# Substitutions in a nanobody designed against phage lambda Stf

The starting nanobody was modelled lying across the strands and an adjoining loop of repeat 2 of Stf, the side tail fibre protein of bacteriophage lambda. All structures and binding outcomes described here were predicted computationally, not measured. Numbering is sequential along each chain and follows no antibody scheme.

Target sequence: MPTNYKVLGQSNPAATTATTLYTVPSATQAVVSTIVIANLTSTSATFRIAVRVAGATLANSQYVAYDITVGASDSTALTLGVTLGATDVITVYASTANLTFTAFGSEIS

Starting design: EVQLVESGGGVVQPGGSLRLSCVASRIDVEDSVMAWYRQTPGNQRDWLATIAFLDYQIYADSVKGRFTVSRDNAKNTVYLQMNSLRPEDTALYYCRDLLLQYWGQGTLVTVSS

Structure prediction before any mutation:
Amino acid sequence: MPTNYKVLGQSNPAATTATTLYTVPSATQAVVSTIVIANLTSTSATFRIAVRVAGATLANSQYVAYDITVGASDSTALTLGVTLGATDVITVYASTANLTFTAFGSEIS
Amino acid sequence: EVQLVESGGGVVQPGGSLRLSCVASRIDVEDSVMAWYRQTPGNQRDWLATIAFLDYQIYADSVKGRFTVSRDNAKNTVYLQMNSLRPEDTALYYCRDLLLQYWGQGTLVTVSS
């Protein structure tokens, strides 16, 4: 495992609200290796994850996960390995306000 | 052939504490995302806590403030420190590797007076 792993972004979005998890800084490339999703409560929920090249307006072609279930009181981890350029955005969405998202990876500048 | 072996369960009075251990083989806990779950009869396993890279910790609301997840990389072991135990904490407790989807066999915790 690379010794320079870091938290790239964290979010607990409001229900049904597309929310930025991470924006790649200028003059930077990033690898998003893993996103951990936790459902903090006993209500099942769904999530979406979009990769928005250069922060382009959210569109269906950007989704890497769409309405995937996290069961009540459950946690899941997605191994992605997505390489991003400067200003690219990871956007998350949850059906309830009780999902947390944490992105791990590396930045190269 | 990853194996996760839980231990440390037992009988404890309400208000008491226990520390559970999960010893891993064939993986390094430092390089994975590890979690604790519990299960009562007739119910699905409930997630309790996750320890991820950089010792990042996430807790279910039901145990936040009472349970602490940690790991000792030299012993390849994940711990769950359970404080202020209640009768409703009685369950079979499992550790799990969330990246590779392995489960341990569980250790029983009984909280009764």

CDR2 residues Ala52, Phe53, Leu54 and Tyr56 covered the surface around target Tyr5 and Phe104. Framework Trp47 lay against target residues 38–40 and 73–75. In CDR3, Arg96 formed a salt bridge with target Asp74, and Leu98 rested on target Ser75. Each mutant was built from and compared with the working design, the best obtained up to that point.

## Mutant 1: Phe53 to Pro, Tyr56 to Phe

Pro53 with Phe56 left predicted affinity about unchanged. Phe53 had touched target Met1, Tyr5, Thr34 and Phe104, whereas the compact proline reached only Tyr5. Phe56 stayed against target Thr102 and Phe104 but, lacking a hydroxyl, lost the hydrogen bond to target Gln10. These losses did not explain the neutral result, and the starting design was kept.

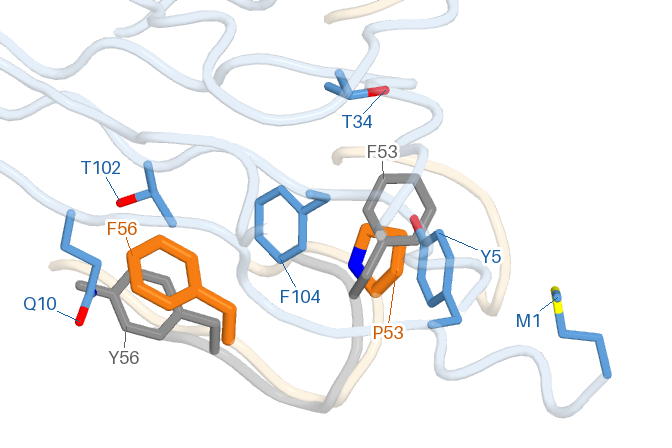
Phe53 to Pro and Tyr56 to Phe near target Tyr5, Gln10 and Phe104, with old side chains gray, new ones orange and target residues blue. Here and below, any dashes link polar atoms that lie close in one sampled model; a bond that most other predictions lack is treated as absent in the text.

## Mutant 2: Thr50 to Asn, Ile58 to Phe

Predicted affinity increased with Asn50 and Phe58, and this became the working design. Within CDR2, Asn50 preserved the threonine's hydrogen bond to target Ser75, while the larger Phe58 exchanged target Val36 for Thr102. Binder Tyr56 gained target Val7 but lost Gln10 and Thr102. The gain could not be assigned to either substitution.

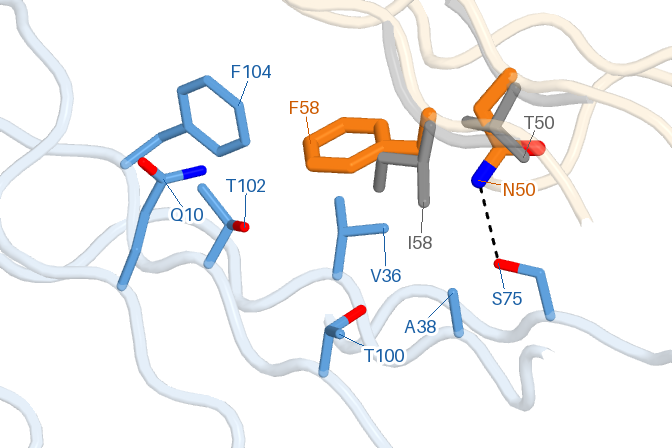
Thr50 to Asn and Ile58 to Phe with target Val36, Ser75 and Thr102.

## Mutant 3: Tyr56 to His, Leu98 to Val

His56 and Val98 were predicted to impair binding severely. Histidine kept the tyrosine's contacts with target Val7 and Phe104, although its smaller, more polar ring may suit these hydrophobic partners less well. The shorter Val98 touched target Thr76 instead of Ser75, and framework Gln44 lost a hydrogen bond to the backbone of target Ala72.

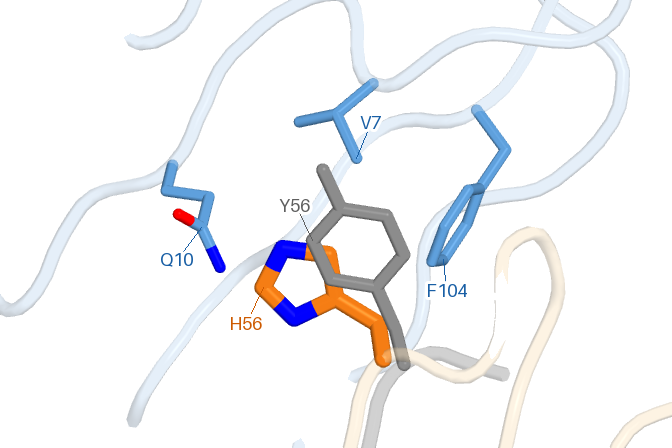
Tyr56 to His beside target Val7, Gln10 and Phe104.

## Mutant 4: Gln57 to Glu, Phe58 to Ile

With Glu57 and the restored Ile58, predicted affinity was higher, and both were carried forward. Neither residue at CDR2 position 57 contacted the target consistently. Ile58 only grazed the area around target Val36 and Thr102, but binder Tyr56 recovered target Thr102 and its hydrogen bond to Gln10. Phe58 may have been crowding the tyrosine, although the added charge could also have contributed.

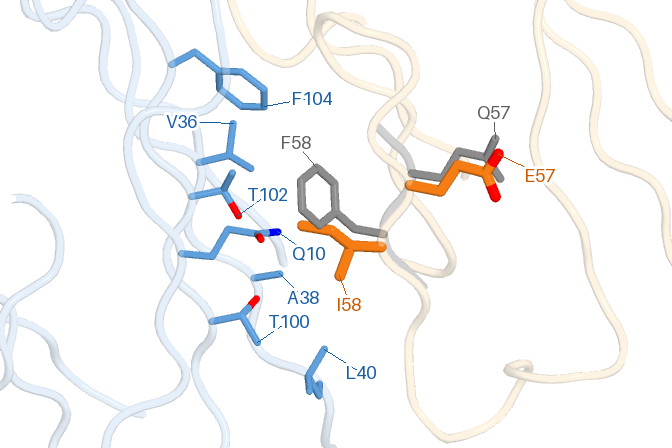
Gln57 to Glu and Phe58 to Ile near target Gln10, Val36 and Thr102.

## Mutant 5: Phe53 to Tyr, Ile58 to Lys, Leu98 to Trp

The combination of Tyr53, Lys58 and Trp98 ranked far lower and could not be placed reliably on the target. Tyr53 added only a hydroxyl, but Lys58 brought a charge near target Val36, and Trp98 added bulk where leucine had met target Ser75. Either of those larger changes could have disrupted the fit.

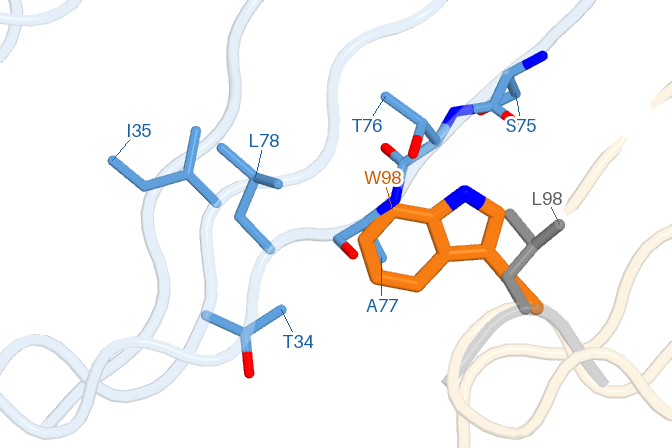
Leu98 to Trp, overlaid on the earlier pose, near target Ser75, Thr76 and Ala77.

## Mutant 6: Phe53 to Lys, Tyr56 to Gly

Lys53 with Gly56 sharply decreased predicted affinity, leaving the binding position uncertain. Both aromatic rings that had met target Phe104 were gone, along with the hydroxyl that bonded to target Gln10. A charged chain and a glycine probably could not cover this largely hydrophobic patch.

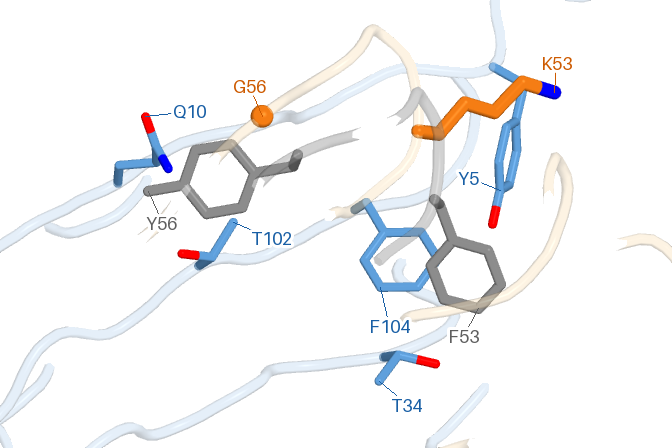
Phe53 to Lys and Tyr56 to Gly with target Tyr5, Gln10 and Phe104.

## Mutant 7: Ala52 to Glu, Leu98 to Val

Predicted affinity was much lower with Glu52 and Val98, and no dependable complex emerged. The methyl group of Ala52 had sat against target Phe104, where a larger, charged side chain would probably be difficult to bury. Shortening Leu98, which had touched target Ser75, may have added to the loss.

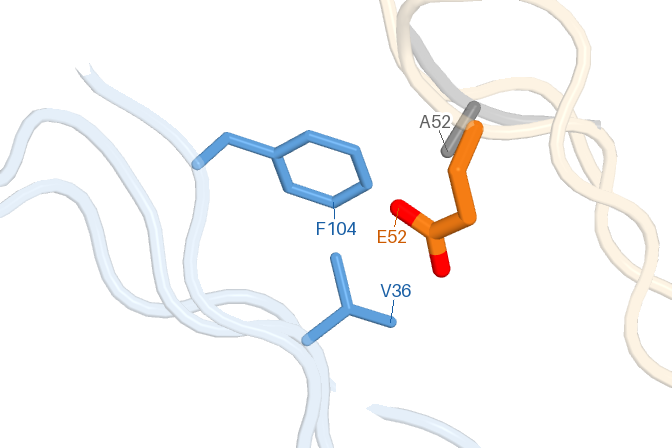
Ala52 to Glu, overlaid on the earlier pose, beside target Val36 and Phe104.

## Mutant 8: Phe53 to Tyr, Tyr56 to Phe

Tyr53 with Phe56 ranked about level with the working design, which was retained. Tyr53 kept the phenylalanine's contacts and added a hydrogen bond to target Thr34. Phe56 gave up the hydrogen bond to target Gln10 but still touched it and gained target Val7. The rings appeared to matter more than the placement of a hydroxyl.

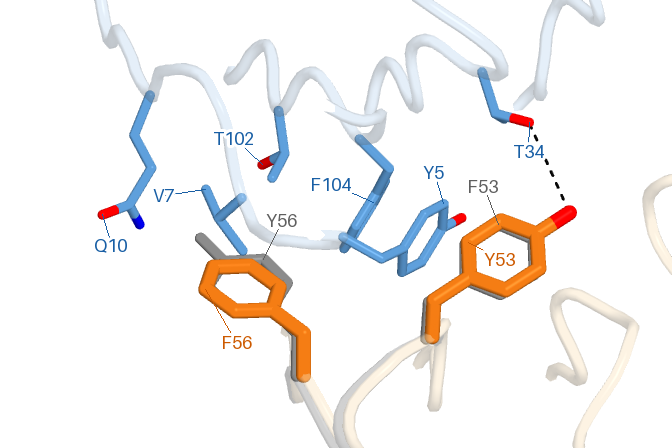
Phe53 to Tyr and Tyr56 to Phe among target Val7, Gln10, Thr34 and Phe104.

## Mutant 9: Ser32 to Glu, Asn50 to Asp, Tyr56 to Phe

Glu32, Asp50 and Phe56 together were predicted to improve binding, and all entered the working design. CDR1 position 32 made no persistent contact before or after. Asp50 kept the hydrogen bond to target Ser75, whose hydroxyl is a good donor for a carboxylate. Phe56 again traded the hydrogen bond to target Gln10 for contact with Val7. Earlier Phe56 mutants had been neutral, so the acidic residues may have contributed, but neither was tested alone.

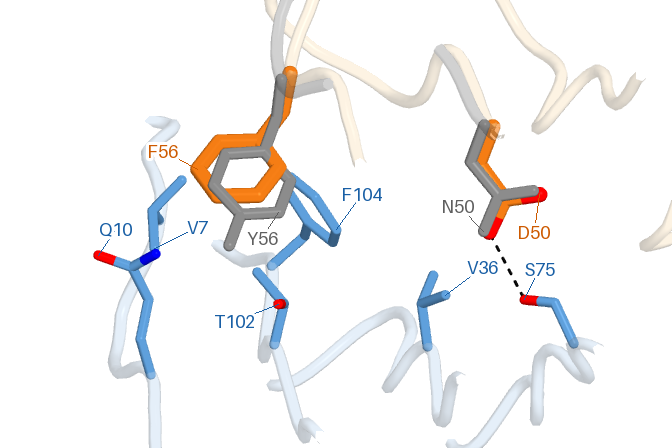
Asn50 to Asp and Tyr56 to Phe with target Val7, Gln10, Ser75 and Phe104.

## Mutant 10: Phe56 to Tyr, Tyr59 to Phe, Leu98 to Met

Predicted affinity decreased steeply with Tyr56, Phe59 and Met98. The nanobody shifted, and none of these residues held a stable contact. Position 56 left the patch around target Phe104, position 59 lost its slight contact with target Leu40, and position 98 left target Ser75. Since earlier working designs had accommodated Tyr56, the other substitutions were the likelier causes.

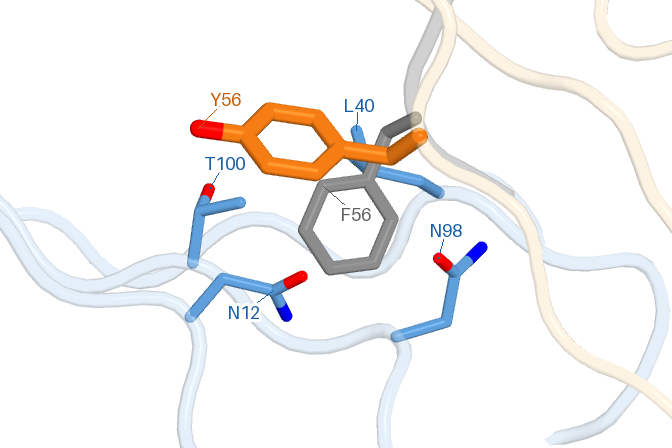
Phe56 to Tyr, with the old binder overlaid on the new pose, near target Asn12, Leu40, Asn98 and Thr100.

## Mutant 11: Asp50 to Gly, Leu98 to Thr

Gly50 with Thr98 ranked far lower, and its orientation on the target was unresolved. Both original side chains had met target Ser75. Glycine cannot supply a side-chain hydrogen bond, and threonine is shorter and more polar than leucine, so this serine probably lost support from both partners.

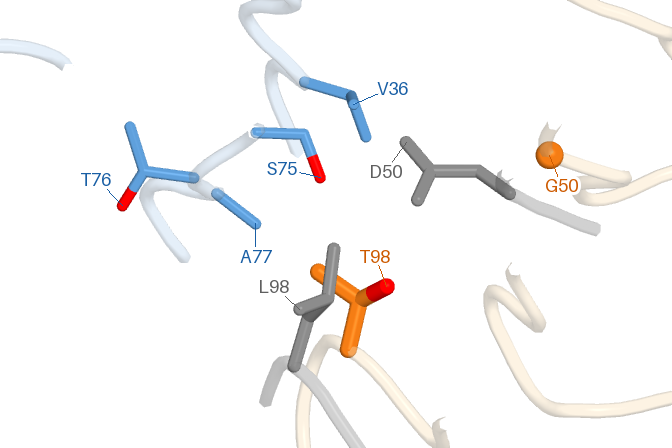
Asp50 to Gly and Leu98 to Thr around target Val36, Ser75 and Thr76.

## Mutant 12: Phe53 to Tyr, Leu54 to Phe, Phe56 to Tyr

Tyr53, Phe54 and Tyr56 were predicted to impair binding greatly, and no trustworthy placement was obtained. Each tyrosine had been tolerated in another background. This pointed tentatively to Phe54, whose rigid ring may not fit where leucine had met target Tyr5 and Lys6.

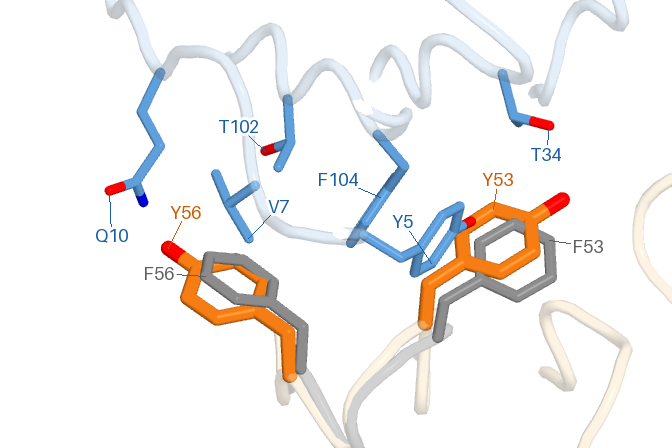
Phe53 to Tyr and Phe56 to Tyr, overlaid on the earlier pose, with target Tyr5, Gln10 and Phe104.

## Mutant 13: Asp50 to Asn, Leu99 to Ser

With Asn50 and Ser99, predicted affinity was far lower. Asn50 still bonded to target Ser75. In CDR3, Ser99 lost the leucine's faint contacts with target Thr34, Ala77 and Thr79, and binder Ile58 lost a contact with target Val36. These modest changes did not account for the size of the drop.

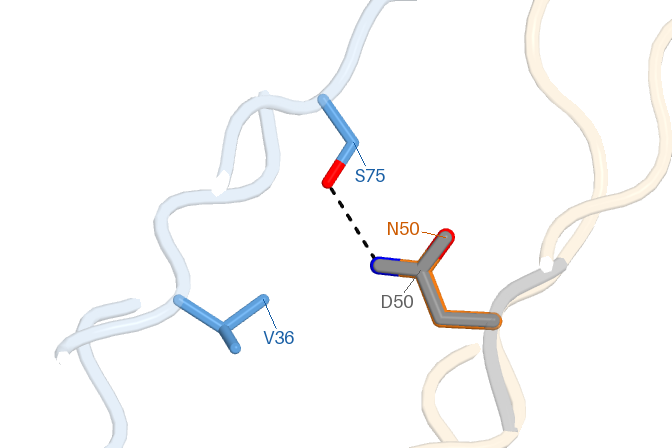
Asp50 to Asn beside target Val36 and Ser75.

## Mutant 14: Phe53 to Leu, Leu54 to Ile

Leu53 with Ile54 decreased predicted affinity. Leu53 kept target Tyr5 and Phe104 but lost Thr34, while Ile54 preserved contact with target Tyr5 and Lys6. Framework Asp61 lost its backbone hydrogen bond to target Leu40. Because the Pro53 mutant had lost Thr34 without penalty, a subtle change in how the nanobody sat was the more plausible explanation.

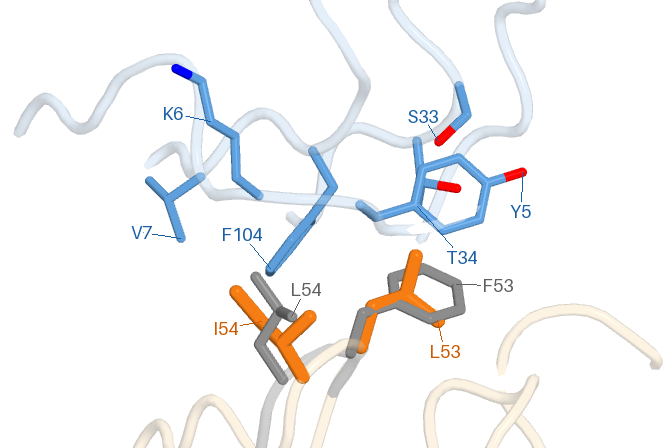
Phe53 to Leu and Leu54 to Ile with target Tyr5, Lys6, Thr34 and Phe104.

## Mutant 15: Asp50 to Tyr, Ala52 to Phe

The mutant carrying Tyr50 and Phe52 ranked far lower and had no well-defined binding position. Large rings replaced the short side chains that had bonded to target Ser75 and touched target Phe104. They probably demanded more room than the interface offered.

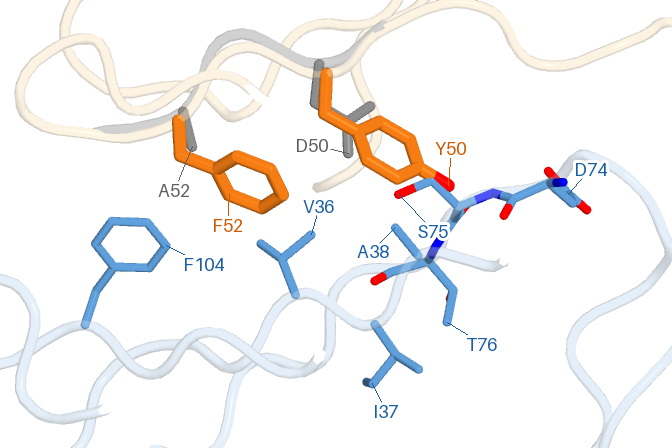
Asp50 to Tyr and Ala52 to Phe, overlaid on the earlier pose, near target Val36, Ser75 and Phe104.

## Mutant 16: Leu54 to Ile, Phe56 to Tyr, Ile58 to Ser

Ile54, Tyr56 and Ser58 produced a large decrease in predicted affinity, with no reliable model of the complex. Ile54 and Tyr56 had each maintained target contacts in other mutants. Ser58 removed the hydrophobic side chain next to target Val36, a plausible cause that was not isolated.

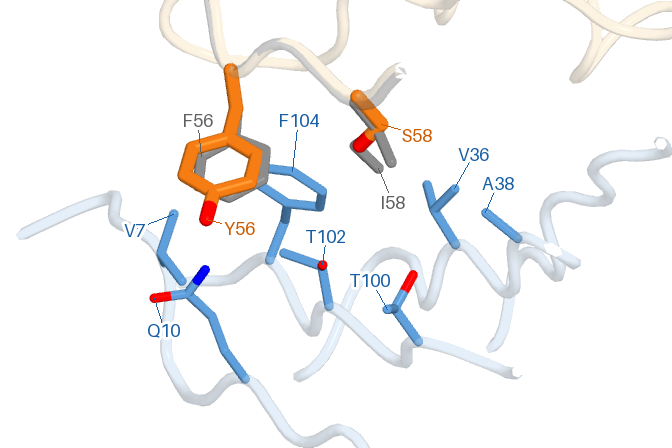
Phe56 to Tyr and Ile58 to Ser, overlaid on the earlier pose, with target Gln10, Val36 and Phe104.

## Final design and target preferences

Mutant 9 was the best design overall, with a confidently modelled interface and much higher predicted affinity than the start. It carried Ser32 to Glu, Thr50 to Asp, Tyr56 to Phe and Gln57 to Glu.

Final design: EVQLVESGGGVVQPGGSLRLSCVASRIDVEDEVMAWYRQTPGNQRDWLADIAFLDFEIYADSVKGRFTVSRDNAKNTVYLQMNSLRPEDTALYYCRDLLLQYWGQGTLVTVSS

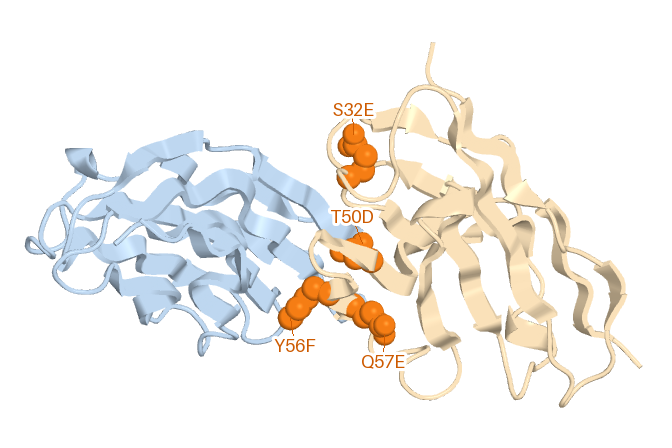
The final complex, with the target pale blue, the binder pale orange and side chains that differ from the start as orange spheres.

The predictions favored hydrophobic CDR2 coverage of the patch around target Tyr5, Val7 and Phe104: a small Ala52, Phe or Tyr at 53 and 56, and Leu54. Ile58 suited the neighboring target Val36. Around target Ser75, they favored a short hydrogen-bonding residue at binder position 50, with Asp in the best design, together with Leu98. Binder Tyr37, Trp47, Asp61 and Arg96 engaged target Leu40 and residues 73–75 but were never varied. Glutamates at binder positions 32 and 57 accompanied predicted gains without forming steady contacts.

The predictions disfavored bulk at binder positions 50 and 52, charge at 52, 53 or 58, and small or polar replacements at 56, 58 or 99. Every mutant that replaced Leu98 ranked far lower. Because substitutions were always made in combination, these preferences remained inferences for any single position.